Engineer: The target is a carboxymuconolactone decarboxylase-like domain-containing protein from Cyanophyceae, and the site is a mostly helical surface with an adjoining loop. The binder is a three-helix minibinder of 66 residues.

Target sequence: MRIPPVEPENADKQLKTVYDAIRKQYGTELNPLKVLAHRPQIMRAVMNLYGAIHAHSETVTDELKELISLRIAQINGCRDYCVPMHTFMLHKQGTDEEKIRNLTRAATSPLFSEAEKVAIEYAERITVPSTTVTEGLFERLKEHYSEDDIVELTAVIGTLNFWTKVIDALEIPLDDVFKHQPVSQPS

Starting binder: LRERIETVQDKLYELIEEHFPSKFREFEGIFFRFLAAEEDDDEALEEILEEMEEFLERLERKLEEQ

In silico complex, binder last:
Amino acid sequence: MRIPPVEPENADKQLKTVYDAIRKQYGTELNPLKVLAHRPQIMRAVMNLYGAIHAHSETVTDELKELISLRIAQINGCRDYCVPMHTFMLHKQGTDEEKIRNLTRAATSPLFSEAEKVAIEYAERITVPSTTVTEGLFERLKEHYSEDDIVELTAVIGTLNFWTKVIDALEIPLDDVFKHQPVSQPS
Amino acid sequence: LRERIETVQDKLYELIEEHFPSKFREFEGIFFRFLAAEEDDDEALEEILEEMEEFLERLERKLEEQ
Repeated sequence: MRIPPVEPENADKQLKTVYDAIRKQYGTELNPLKVLAHRPQIMRAVMNLYGAIHAHSETVTDELKELISLRIAQINGCRDYCVPMHTFMLHKQGTDEEKIRNLTRAATSPLFSEAEKVAIEYAERITVPSTTVTEGLFERLKEHYSEDDIVELTAVIGTLNFWTKVIDALEIPLDDVFKHQPVSQPS
Repeated sequence: LRERIETVQDKLYELIEEHFPSKFREFEGIFFRFLAAEEDDDEALEEILEEMEEFLERLERKLEEQ
């Protein structure tokens, strides 16, 4: 880790309150947020953005957001944090292992709907520097998604690109909570 | 106000963890918006409470339909 995180014992009162709440939910304070805590206004803005992009959406589902996020993590090489974390979240929501394994080949896989394929391609073309979003791709996107949905998809894609750059540049290590597959056993 | 939010938040978390793990990201989003809200921003906090209550109602209806 290139930048030491703001540890709970060094946190001011307001940050300690935030850390206590995160620890209640996750068992630990999350490393990316502990690093961003060097600039509390940036940390707060990122938490608000995170909340906005994970809001309820009937069309841009949580599964789609995680698939896109995992794909961006694969492309940008965020292999020690983003890949395992988004894989964890896909497992937690019950996404089939075969679908996860085939994400890099989504364009030709019957495991993905046409709407999912076009959204993943959109994410890839935004992320890969030598590619662009062509008029043809954007017209295909509009066949499956409203203008509101497209803004939401684009924000998800931009946010994950932000995270991969921050995490990779600062060498932020994976939180322990994400090192284990989610355990959820119906009786 | 904050106490009411925390009460609804705890109910949501328990319901999601037990019955709707696929909804965890939506919960997490509202959770982080609450943590980011300034202590005296009652308008933001009331909006957050309303969203959490609507979310809880939606999930409770789904549970009754099962």

Analyst: All structures here are computed, and each change's effect is inferred from the modelled interface rather than measured.

Engineer: What does R25G/F27H/E50R do to the starting binder?

Analyst: In helix 2, R25 hydrogen-bonds to target Y50 and H86 and forms a salt bridge with target E66, while F27 rests on target Q25. E50, in helix 3, has no lasting contact. Predicted affinity is lower. G25 gains a backbone bond to target D62, but H27 only grazes target Q25. Losing arginine's bonds and phenylalanine's packing together may explain the drop.

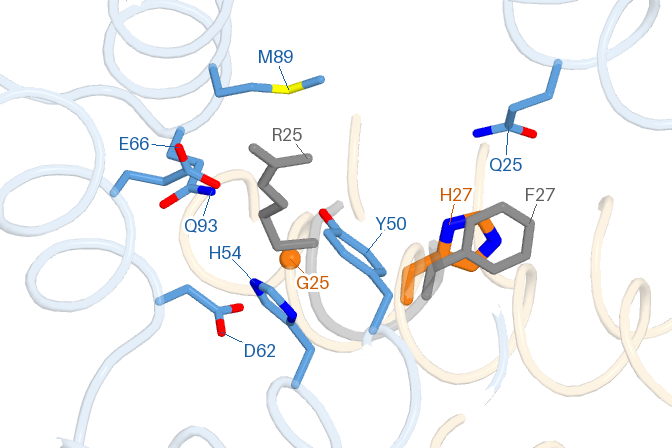
R25G and F27H near target Q25, Y50, D62 and E66, with old side chains gray, new ones orange and target residues blue. These views use one predicted model apiece and draw its polar contacts as dashes; the text goes by what most predictions agree on, which may be fewer bonds.

Engineer: And P21W/F31Y/A36Y?

Analyst: Loop residue P21 brushes target K92. On helix 2, F31 lies against target A21, I22 and Q25, and A36 against target R44 and M47. The mutant is expected to reduce affinity greatly. It has no reliable placement, so crowding by tyrosine at the small alanine's site is only a guess.

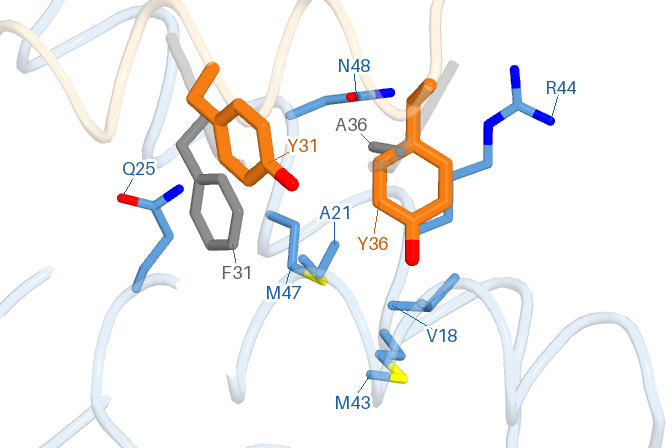
A36Y and F31Y beside target A21, Q25, R44 and M47.

Engineer: How about R25F/F27W/G29L?

Analyst: R25 holds its polar network around target E66, F27 meets target Q25, and G29 skims target Y50, G51 and H54. Predicted affinity falls sharply, and the binding arrangement is uncertain. Possibly these larger hydrophobic groups prevent helix 2 from approaching closely.

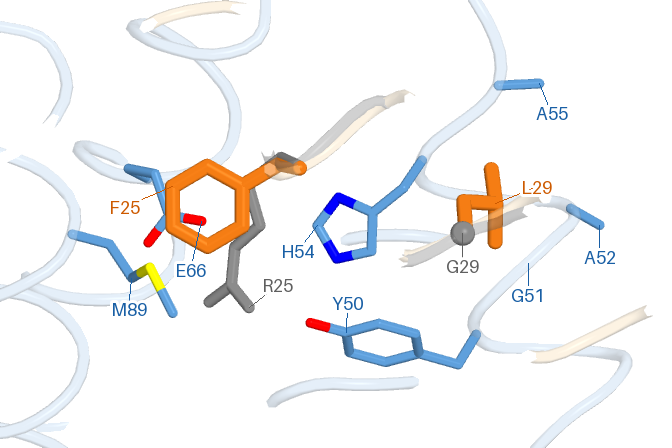
R25F and G29L, overlaid on the earlier design's pose, near target Y50, G51, H54 and E66.

Engineer: What happens with D10E/E26S/F32I?

Analyst: D10, in helix 1, pairs with target K24, and E26 hydrogen-bonds to target H56. F32 sits among target I22, Y26, L33, M47 and Y50. Expected affinity is much lower, with no dependable complex to inspect. Isoleucine is shorter and branches near the backbone, so it may fill that hydrophobic pocket poorly.

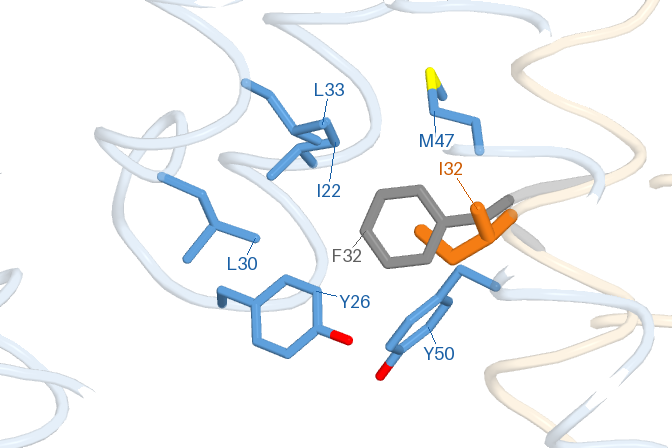
F32I among target I22, Y26, L33, M47 and Y50.

Engineer: And R25Q/E26S/G29H/R58S?

Analyst: R25 pairs with target E66, G29 lies near target G51, and both E26 and helix 3's R58 touch target H56. A large loss of affinity is predicted. Binder Q25 hydrogen-bonds to target E66 and H29 to the target G51 backbone, but the serines make little or no contact. Binder F32 leaves target I22 and L33, suggesting that the helix shifts, perhaps to accommodate histidine.

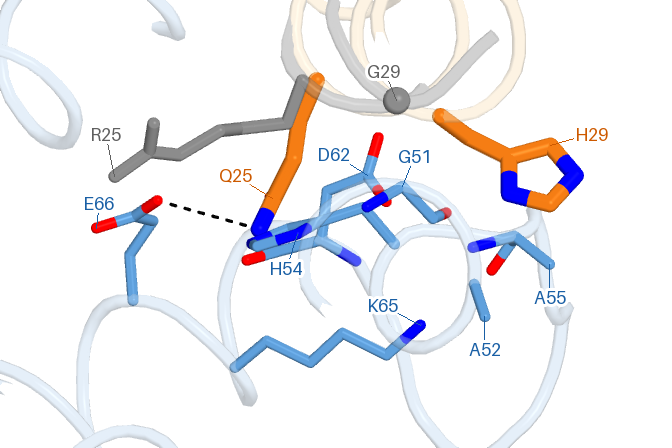
R25Q and G29H beside target G51, H54, A55 and E66.

Engineer: What about D10E/R25L/L35M/R58Q?

Analyst: D10 and R25 form salt bridges with target K24 and E66, R58 touches target H56, and L35 covers target V18, A21, I22 and M47. This is expected to reduce affinity. E10 keeps its bridge, but L25 cannot pair charges, Q58 disengages, and both M35 and F32 lack contact with target I22. Those losses may add up.

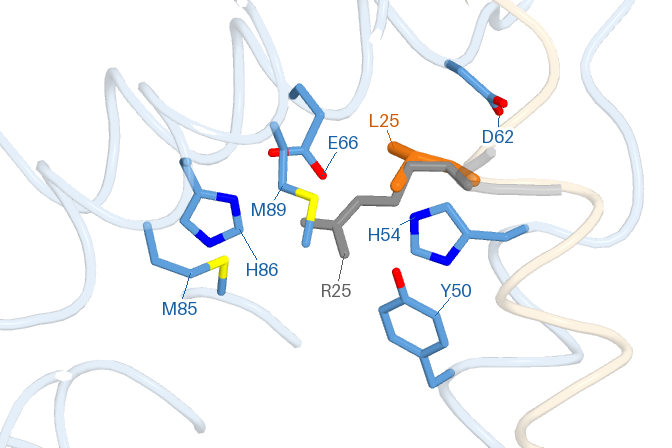
R25L near target H54, D62 and E66.

Engineer: How does S22R/F24W/F31I fare?

Analyst: Loop residue S22 touches target Q93, F24 meets target Y26, M89 and K92, and F31 covers target A21, I22 and Q25. Predicted affinity drops. R22 and W24 add hydrogen bonds to target S187 and Y26, but I31 scarcely reaches target Q25, and A36 loses its backbone bond to target R44. Looser contact farther along helix 2 may outweigh the gains.

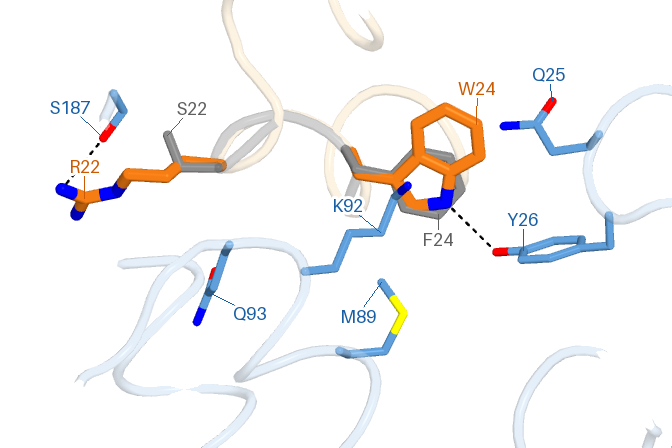
F24W and S22R with target Y26, K92, Q93 and S187.

Engineer: And P21E/R33Y/L35F?

Analyst: P21 grazes target K92, R33 lies on target G51, and L35 faces the hydrophobic patch around target V18 and I22. Modelled affinity is far lower. No trustworthy placement emerges, though rigid rings may be hard to fit against these target helices.

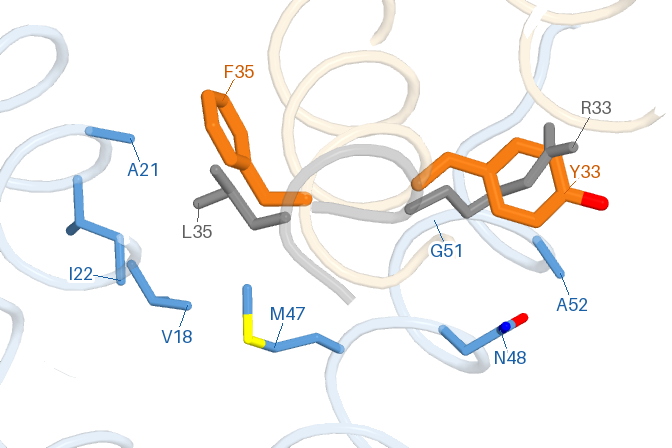
L35F and R33Y near target V18, I22, M47 and G51.

Engineer: What about R25G/E28Q/L35A?

Analyst: R25 bonds to target Y50, H86 and E66, E28 hydrogen-bonds to target Y26 and Y50, and L35 covers that same hydrophobic patch. Predicted affinity is higher, and this mutant replaces the start as the running best. G25 bonds through its backbone to target D62, Q28 keeps both tyrosine bonds and adds target M89, and A35 touches its patch lightly. The E26 backbone also reaches target D62. Smaller side chains and a neutral amide may let the helix settle better. R25G also appears in a losing mutant, so its companions evidently matter.

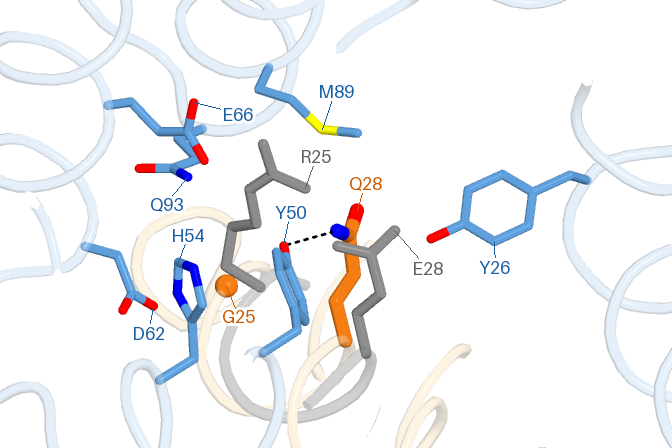
R25G and E28Q with target Y26, Y50, D62 and M89.

Engineer: On that background, what does E17D/R33Q/A35L/E38N do?

Analyst: Helix 1's E17 pairs with target K92, and R33 meets target G51. A35 skims the target V18 patch, and loop residue E38 brushes target Q14 and R44. Expected affinity falls steeply. Yet D17 and Q33 keep their partners, L35 regains packing, and N38 hydrogen-bonds to target R44. The contacts do not explain this loss.

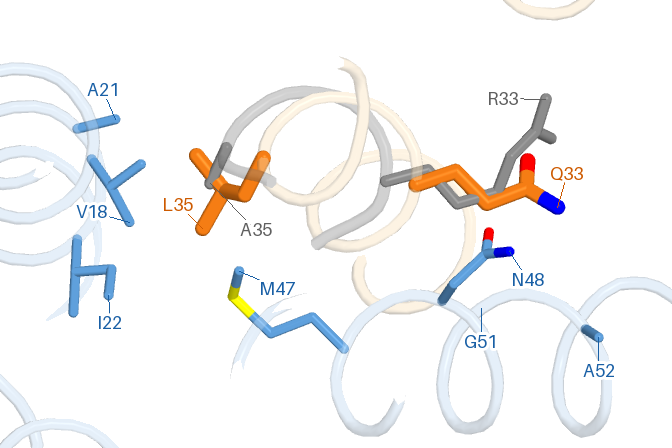
A35L and R33Q beside target V18, I22, M47 and G51.

Engineer: And E18M/F32Y/E38L/E39A?

Analyst: E18 has no stable partner, F32 now contacts target Y26, L30 and Y50, E38 grazes target Q14 and R44, and E39 hydrogen-bonds to target T17. The set is expected to reduce affinity substantially. Y32 bonds to target Y26, L38 touches target T17, and A39 makes a backbone bond to target Q14, while M18 hardly engages. A hydroxyl in a hydrophobic pocket, or losing E39's bond, could be costly.

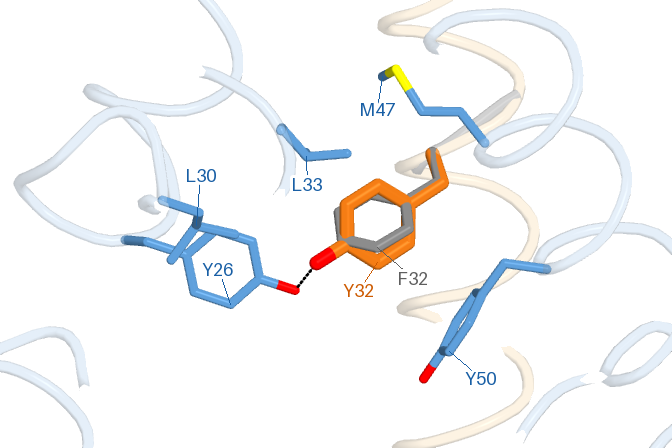
F32Y among target Y26, L30, M47 and Y50.

Engineer: How about R2T/G25H/F27H/A35F?

Analyst: R2, in helix 1, brushes target T17, and G25 bonds to target D62. F27 rests on target Q25, and A35 skims the target V18 patch. Predicted affinity is much lower, and the binder has no convincing position. Both mutants carrying F35 behave this way, hinting at crowding there.

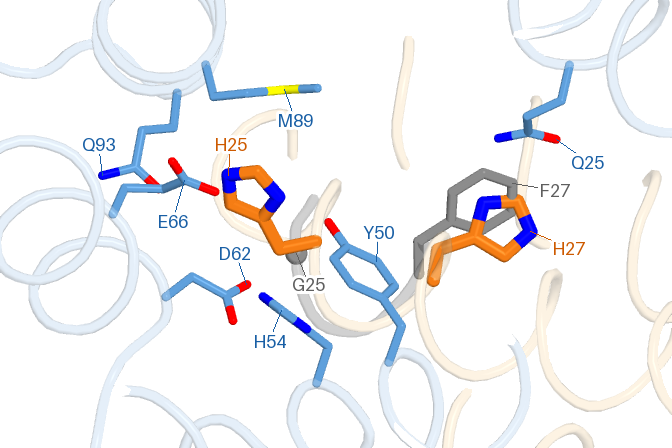
G25H and F27H near target Q25, H54, D62 and E66.

Engineer: What follows from P21Q/E26Y/E38Y?

Analyst: P21 now touches target Q93, E26 hydrogen-bonds to target S57 and D62, and E38 lies near target Q14 and R44. The prediction is a large fall in affinity. Q21 keeps its contact, and Y38 settles against target Q14 and R44. Binder Y26 meets target A55 and retains the backbone bond to target D62, but loses the bond to target S57, which may contribute.

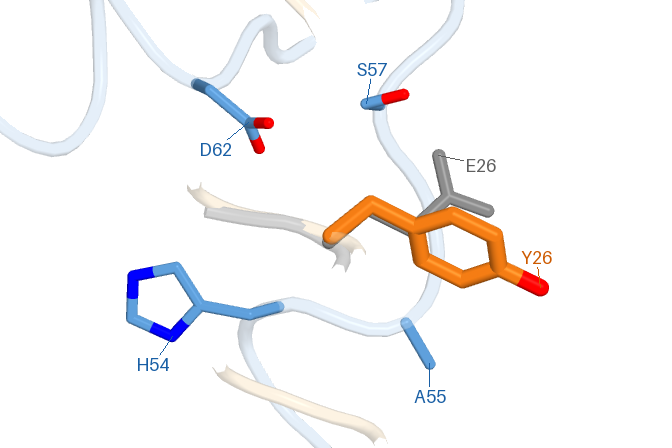
E26Y beside target A55, S57 and D62.

Engineer: And Y13L/F24P/E38K/E39V?

Analyst: Helix 1's Y13 contacts target Q25 and K92, F24 meets target M89 and K92, E38 grazes target R44, and E39 bonds to target T17. Affinity is predicted to decline. L13 loses the hydrogen bond to target K92, P24 barely engages, and V39 touches target Q14 and T17. K38 puts positive charge beside target R44. That repulsion, and proline disturbing helix 2, are plausible causes.

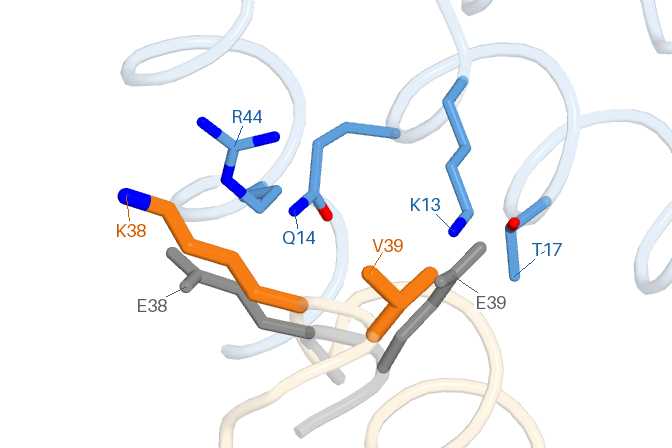
E39V and E38K with target Q14, T17 and R44.

Engineer: What about F24L/F31V/F32M/E51D?

Analyst: F24 touches target M89 and K92, F31 spans target A21, I22, Q25 and Y26, and F32 meets target Y26, L30 and Y50. E51, in helix 3, has no lasting contact. The mutant is expected to enhance affinity and becomes the running best. L24 rests on target K92 and Q93, V31 keeps target Q25, and D51 stays unengaged. M32 reaches target L33 and M47 as well as both tyrosines, and binder K62 pairs with target E58. Flexible methionine may fit the pocket better, though no change is isolated.

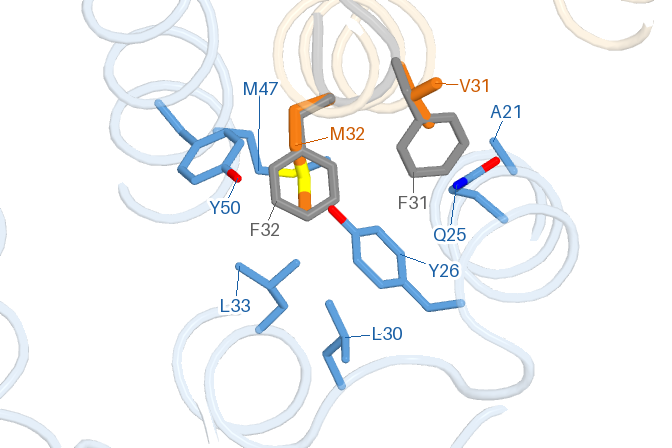
F32M and F31V among target Q25, Y26, L33, M47 and Y50.

Engineer: From there, what does K23Q/Q28I/G29Y/A36W do?

Analyst: Loop residue K23 bonds to target S57 and E58, and Q28 to target Y50. G29 skims target G51 and H54, and A36 nestles against target R44 and M47. Predicted affinity plunges, leaving no reliable arrangement. Large rings at close approaches, together with the removal of polar partners, may be responsible.

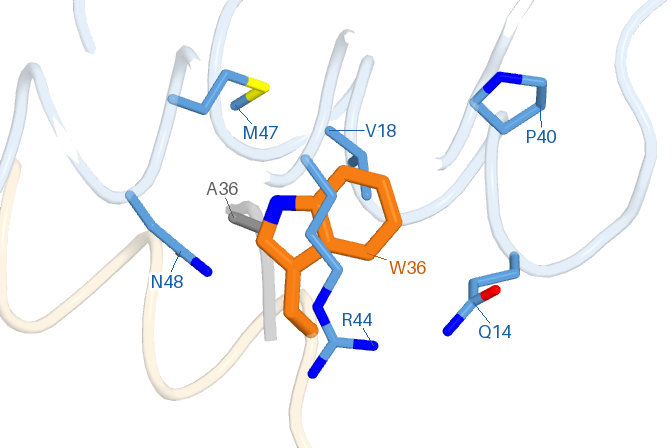
A36W near target V18, R44, M47 and N48.

Engineer: Which design comes out best overall?

Analyst: The one carrying F24L/R25G/E28Q/F31V/F32M/L35A/E51D. Its predicted affinity is far higher than the start's, and its interface is modelled with confidence.

Final binder: LRERIETVQDKLYELIEEHFPSKLGEFQGIVMRFAAAEEDDDEALEEILEDMEEFLERLERKLEEQ

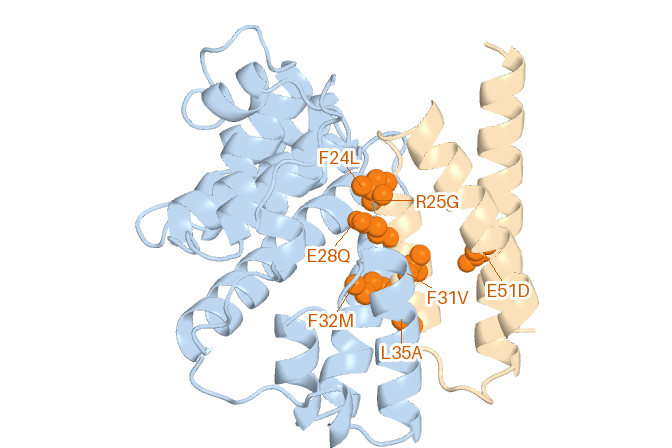
The whole final complex, with the target pale blue, the binder pale orange and side chains that differ from the start as orange spheres.

Engineer: What does this target want from a binder?

Analyst: The predictions favor a closely seated helix 2 with modest side chains, although the changes come in groups and individual preferences remain inferences. At its center, flexible, hydrophobic M32 lies among target Y26, L33, M47 and Y50, and Q28 offers an amide to target Y50. Binder positions 25, 29, 35 and 36 do best as glycine or alanine, with aliphatic residues at 24 and 31 and phenylalanine at 27.

Polar contacts surround this core. Binder D10 pairs with target K24, binder K23 and K62 with target E58, and binder E26 and E39 hydrogen-bond to target S57 and T17. Backbone bonds reach target D62 and R44.

The predictions disfavor mutants with bulky groups at binder positions 29, 35 or 36, replacements for E26, proline at 24, or positive charge beside target R44. Added contacts alone do not ensure higher predicted affinity.